The target is salutaridine reductase from flowering plants (Mesangiospermae).

Target sequence: MAEFCLKTNFFGVKQVTQALLPLMNLSDSARIVNVSSIYGLLSYITNERTRERIDNIESLTEEGLNEVIQNFLNDFKEGLLEKNGWPASPSAYKMSKAAVNAYTRILAKKYPKFIINCVTPGFVKTDINFNTGVSTPEEGARGPVKLALLPDGSPSGLFYNETELSVF

Starting minibinder: LKVRIPEPGESLVDEDDTGVLVRRRTPDGRLQILVVQPQVPGEEAEEADEEADREFLRAEREQLREIAEEIARLLAQ

The two are predicted to dock like this:
Amino acid sequence: MAEFCLKTNFFGVKQVTQALLPLMNLSDSARIVNVSSIYGLLSYITNERTRERIDNIESLTEEGLNEVIQNFLNDFKEGLLEKNGWPASPSAYKMSKAAVNAYTRILAKKYPKFIINCVTPGFVKTDINFNTGVSTPEEGARGPVKLALLPDGSPSGLFYNETELSVF
Amino acid sequence: LKVRIPEPGESLVDEDDTGVLVRRRTPDGRLQILVVQPQVPGEEAEEADEEADREFLRAEREQLREIAEEIARLLAQ
């Protein structure tokens, strides 16, 4: 399960981004919007050293993020998640979203010509959750569309809660 | 993982499990690429120690599919 959450949410985003880079490099205006979650907040990682490593955008590299992910997967296998201050349940889901957020920041720094941000669309009403969400799909689309349509010169490497700027 | 890459000169709004991709020329002649990435679920997950992770992924996938449809409609304008 832990590998599947990371495969679906983090590695999937990475693979799609890498496939599109040649096209984006040819463009005059490129925007990436990575859909994330409030469960990706760094506050869910209670190990201060790990949290600081992820939050230090000046030193964090893609290789460093991969090491954090591998440490999580190893501790998951060994039953050490709580001991080593990884997120509480749903642990792998939260880590996958924290990884998407960190990757967004890494990409934004690496590609200053692009505007690359992440966003949670909120908790949207669906048939599978029996409409227990607080937003319609139309409301959930507003944040992602806003970010996709940001004008040139807009800030990059940020996290939005729906349409409002938030913190990691 | 399969990603459809639009042809040069193509104006495209494409929606699939990998998200929404727009390739178009703006009225002032600039090439614009817009990518909104819902997560692509992999193969169905094996049973995991945490049922909660599985429940959240399933719910999120459904949510993102409905949102992606709306994103594609809005960006097609």

All structures and effects on binding described here are computer predictions, not measurements.

## Mutant 1

Problem: In the binder's second helix, Glu62 touches target Thr126 and Ile128, while Ile71 meets target Ala141, Pro144 and Val145. What do E62K and I71N do together?

Solution: The pair is predicted to be tolerated, and the starting design remains the reference, the best design so far. Lys62 has no steady partner and Asn71 loses Val145. New hydrogen bonds elsewhere may compensate.

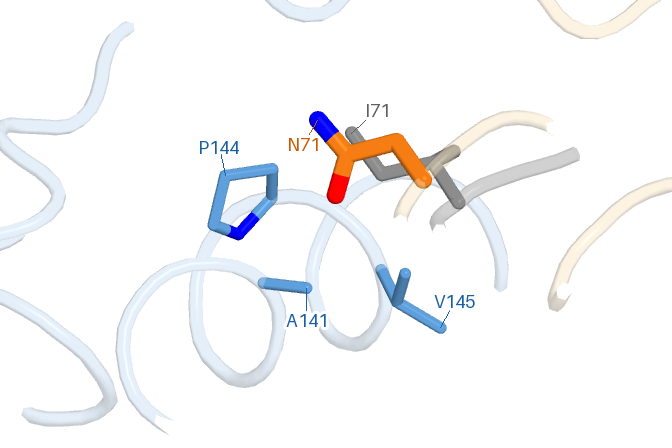
I71N beside target Ala141, Pro144 and Val145, with the old side chain gray, the new one orange and target residues blue. Here and below, any dashes link polar atoms that lie close in one sampled model; the text follows the consensus of the predictions, so the two can differ.

## Mutant 2

Problem: On the same helix, Glu60 hydrogen-bonds to target Tyr93 and forms a salt bridge with Lys97. Binder Ile67 nestles against target Pro121, Val124, Gly140 and Ala141. How do E60V and I67H fare?

Solution: Predicted binding is weaker. The binder shifts, bringing Val60 to target Ala141 and His67 to target Leu149. Either the lost polar bonds or a poor fit of histidine in a nonpolar patch could be responsible.

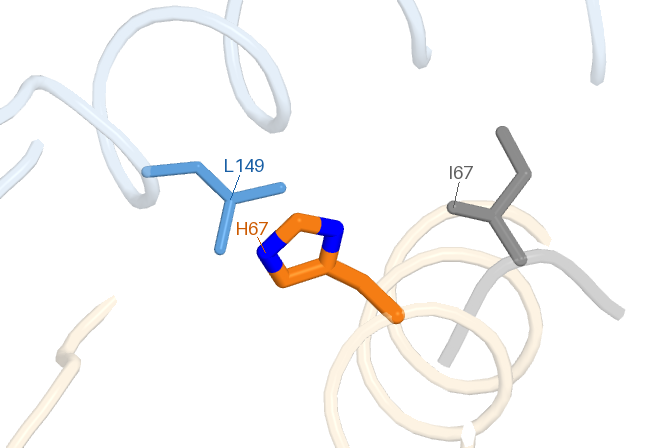
I67H near target Leu149, with the old binder overlaid on the new pose.

## Mutant 3

Problem: Asp53, in the binder's second helix, touches target Cys5 and Pro90 and hydrogen-bonds to the backbone of Ser91, Ala92 and Tyr93. Its neighbor Arg54 grazes target Met1. What follows from D53I and R54W?

Solution: The modelled interface deteriorates. Ile53 only brushes target Ser89, and Trp54 finds no lasting partner. Isoleucine cannot replace aspartate's hydrogen bonds, a plausible cause, though neither swap is tested alone.

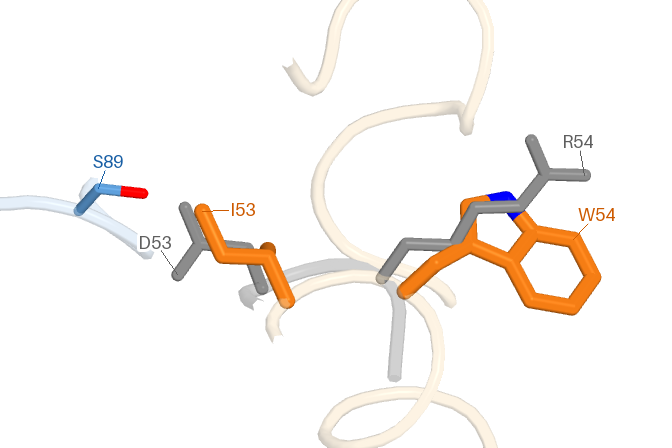
D53I and R54W with target Ser89.

## Mutant 4

Problem: On the binder's third strand, Arg30 bonds to target Asp28 and Asp152. Binder Ile33 touches target Leu23, Met24 and Ser27, and its backbone pairs with Ser29 and Arg31. What happens with R30Y and I33K?

Solution: The pair is predicted to be severely damaging. Tyr30 only skims target Leu26 and Ser27, while Lys33 abandons the backbone pairing for target Ala148 and Leu149. Losing a salt bridge while placing charge at a hydrophobic site probably dislodges the strand.

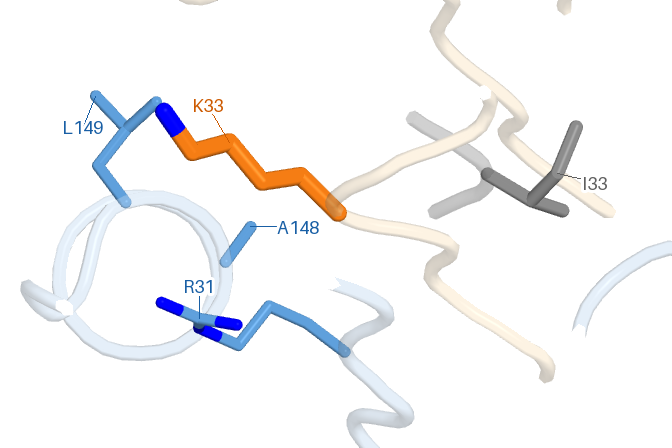
I33K with target Arg31, Ala148 and Leu149.

## Mutant 5

Problem: Gln32, on that same strand, rests against target Ser29. What does Q32L do?

Solution: The swap is computed to be unfavorable. The binder moves, with Leu32 reaching target Arg31 and Ala148, and binder Leu31 now pairing with Arg31. Leucine may prefer this less polar setting and pull the strand out of register.

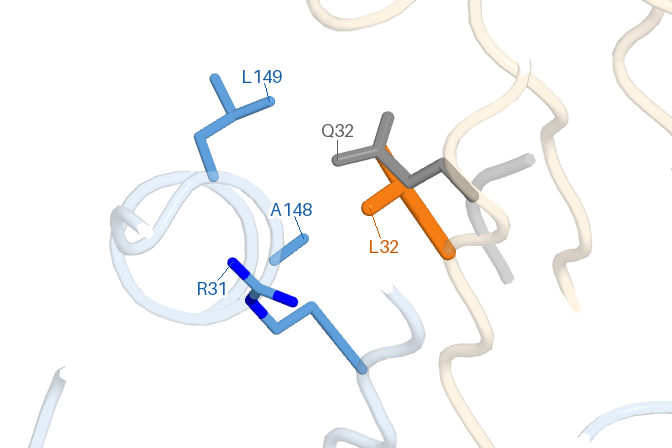
Q32L with target Arg31, Ala148 and Leu149.

## Mutant 6

Problem: Arg58, in the binder's second helix, has no consistent contact with the target. Does R58E matter?

Solution: It is expected to reduce affinity. Glu58 also lacks a partner, and the local contacts do not explain the result.

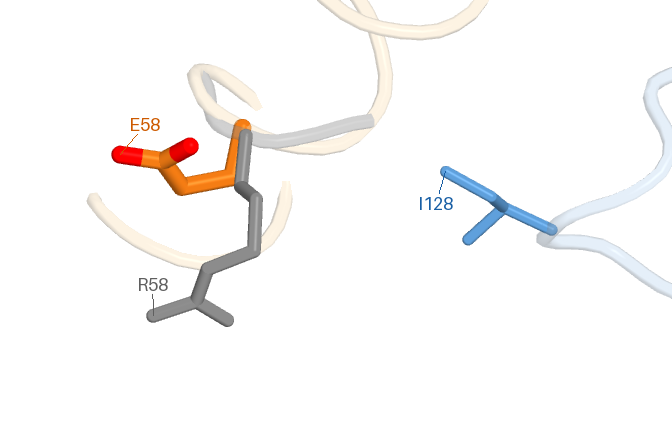
R58E with target Ile128.

## Mutant 7

Problem: Pro6 sits in a binder loop without a steady target partner. What is the effect of P6R?

Solution: Predicted binding weakens. Arg6 makes no lasting contact either, and binder Arg23 loses target Leu23. Proline's rigidity may help hold the loop in shape.

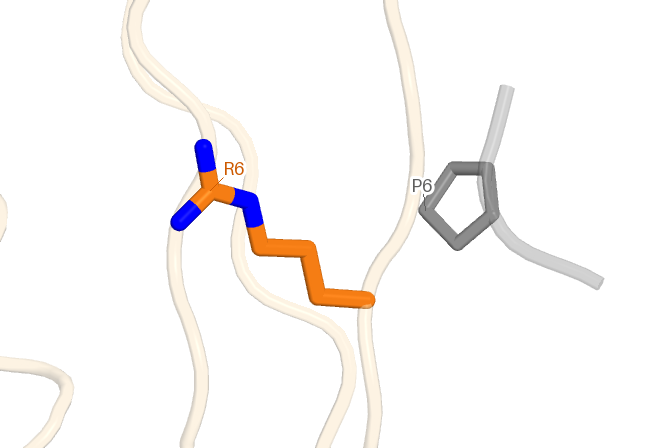
P6R, with no target residue close enough to draw.

## Mutant 8

Problem: Gln37, on the binder's third strand, touches target Val13 and Val16, hydrogen-bonds to Thr17 and Asn34, and pairs with the backbone of Val33 and Val35. How does Q37E fare?

Solution: The swap is predicted to be damaging. Glu37 keeps only a glancing contact with target Val35. Glutamate matches glutamine in size, but it lacks the amide's hydrogen-bond donor and its charge is probably costly to bury.

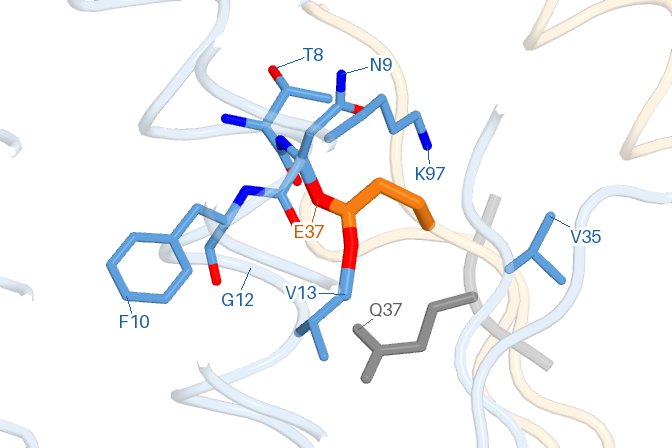
Q37E with target residues including Val13, Val35 and Lys97.

## Mutant 9

Problem: The binder's own Val35, in the third strand, touches target Leu20 and Ile32 and pairs with the backbone of Arg31 and Val33. What does V35Q do?

Solution: The modelled interface improves, and this mutant becomes the reference. Gln35 keeps Leu20 and the backbone pairing but loses Ile32. Elsewhere, binder Val3 trades target Val16 for Leu23, and binder Leu75 gains target Val145. Glutamine adds no contact itself, so the benefit may come from a subtle resettling.

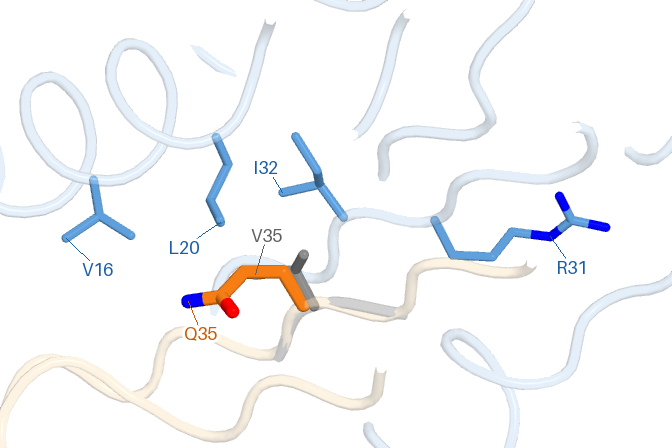
V35Q with target Val16, Leu20, Arg31 and Ile32.

## Mutant 10

Problem: In this reference, Glu44 of the first helix touches target Phe4, and binder Asp53 touches target Pro90. What comes of E44L with D53E?

Solution: Together they are computed to be unfavorable. Leu44 has no stable contact, and Glu53 meets target Met1 instead of Pro90. The longer acid may fit that target loop poorly, but either swap could be at fault.

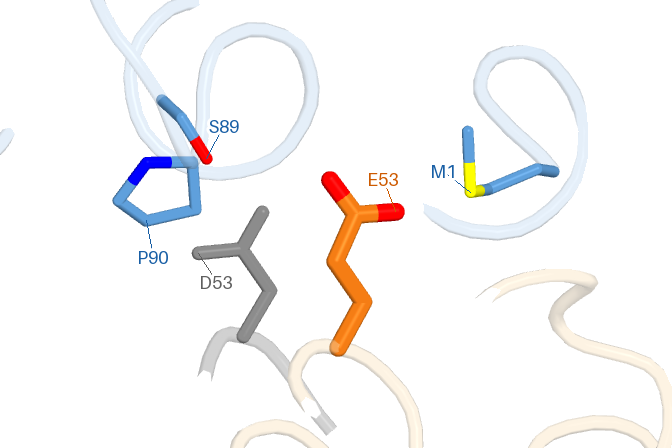
D53E with target Met1, Ser89 and Pro90.

## Mutant 11

Problem: Glu70, in the binder's second helix, lies against target Pro137, Glu138 and Ala141. What does E70I change?

Solution: Predicted binding is about the same, so the swap is not kept. Ile70 touches the same residues, suggesting that this site cares little about charge.

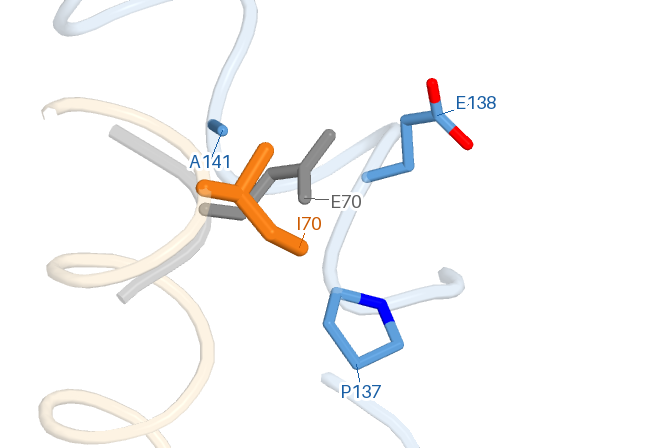
E70I with target Pro137, Glu138 and Ala141.

## Mutant 12

Problem: Val36, on the binder's third strand, touches target Val33, and Gln39, in the following loop, touches target Val13. How do V36E and Q39V fare?

Solution: They are expected to reduce affinity sharply. The binder repositions, Glu36 meets target Val35 and forms a salt bridge with Lys97, and Val39 has no steady partner. The new bridge apparently cannot repay the disrupted hydrophobic packing.

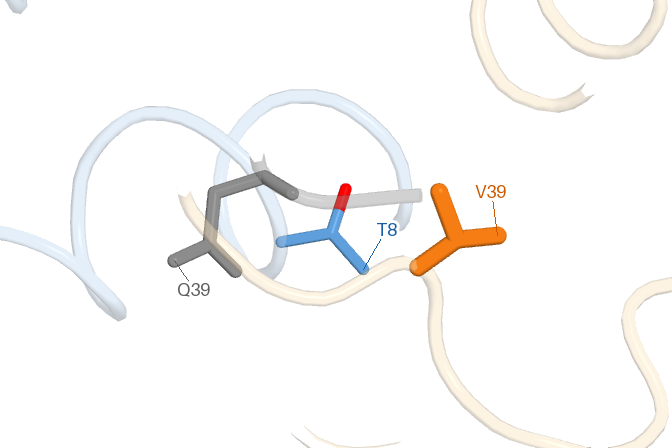
Q39V with target Thr8.

## Mutant 13

Problem: Pro38, just past the binder's third strand, touches target Val35, while Gln63 in the second helix now has no regular contact. What do P38V and Q63N do?

Solution: The pair is predicted to be advantageous, and both swaps join V35Q in the reference. Val38 keeps target Val35, Asn63 reaches target Val124, and binder Gln37 gains a hydrogen bond to the backbone of target Val13. Valine may suit the strand's end and the shorter amide may fit more snugly, but their contributions cannot be separated.

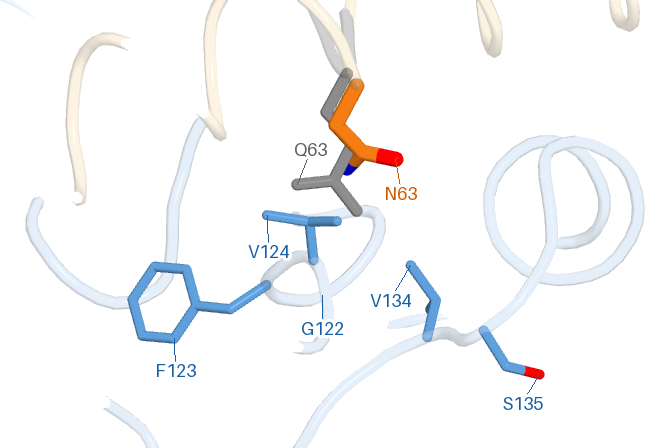
Q63N with target residues including Gly122, Phe123 and Val124.

## Mutant 14

Problem: Glu44, in the binder's first helix, now just grazes target Cys5. What does E44L do alone?

Solution: It is computed to be roughly neutral and is not carried forward. Leu44 settles against target Phe4 without evident benefit. This hints that D53E was the harmful swap in mutant 10, although the reference differed.

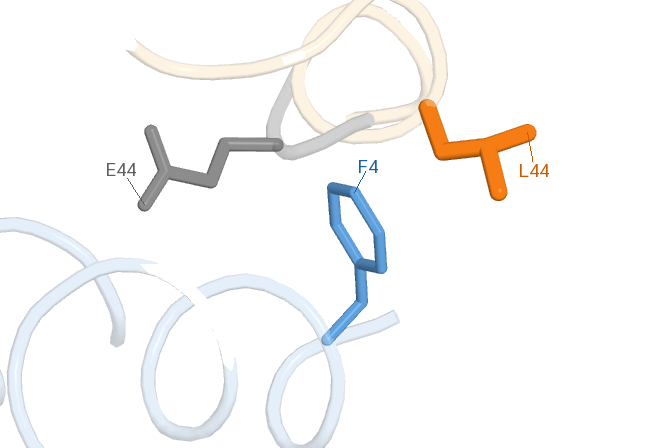
E44L with target Phe4.

## Mutant 15

Problem: On the binder's third strand, Gln32 touches target Ser29, while Ile33 meets target Leu23 and Ser27 and pairs with Ser29 and Arg31. What follows from Q32L with I33A?

Solution: The modelled interface deteriorates. Leu32 again reaches target Arg31 and Ala148, while Ala33 touches target Met24 and pairs with Arg31 and Val33. The strand slips as it does with Q32L alone, so leucine may drive the shift.

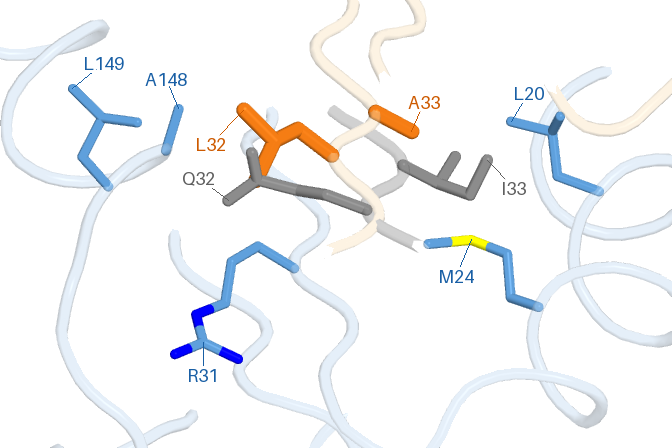
Q32L and I33A with target Leu20, Met24, Arg31, Ala148 and Leu149.

## The final design

The best design carries V35Q, P38V and Q63N. Its interface is confidently modelled, and its predicted binding is much stronger than the starting design's.

Final sequence: LKVRIPEPGESLVDEDDTGVLVRRRTPDGRLQILQVQVQVPGEEAEEADEEADREFLRAERENLREIAEEIARLLAQ

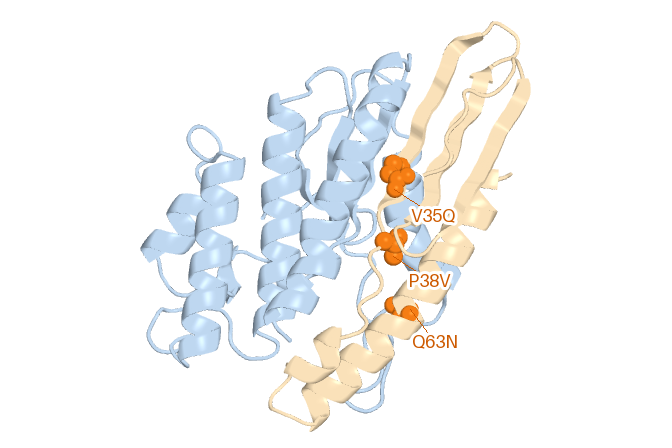
The final complex, with the target pale blue, the binder pale orange and the side chains from V35Q, P38V and Q63N as orange spheres.

## What the target wants

The predictions favor a binder strand, residues 31 to 37, paired in register with the target backbone from Asp28 to Val35. On the binder, they favor hydrophobic Ile33 and Val36, neutral glutamines at 32, 35 and 37, and Arg30 facing target Asp152. Val38 and Asn63 are favored as a pair.

The binder's second helix supplies the other main surface. The predictions favor keeping Asp53 by target Ser89 and Pro90, Glu60 by target Tyr93, and nonpolar Ile67 by target Pro121 and Ala141, though each is tested only in a paired swap. Binder positions 44, 62, 70 and 71 appear more permissive.

The predictions disfavor new charges at binder positions 33, 36 and 37, most clearly at 37, and leucine at 32. They also warn against treating residues without steady target contacts, such as binder Pro6 and Arg58, as free to change.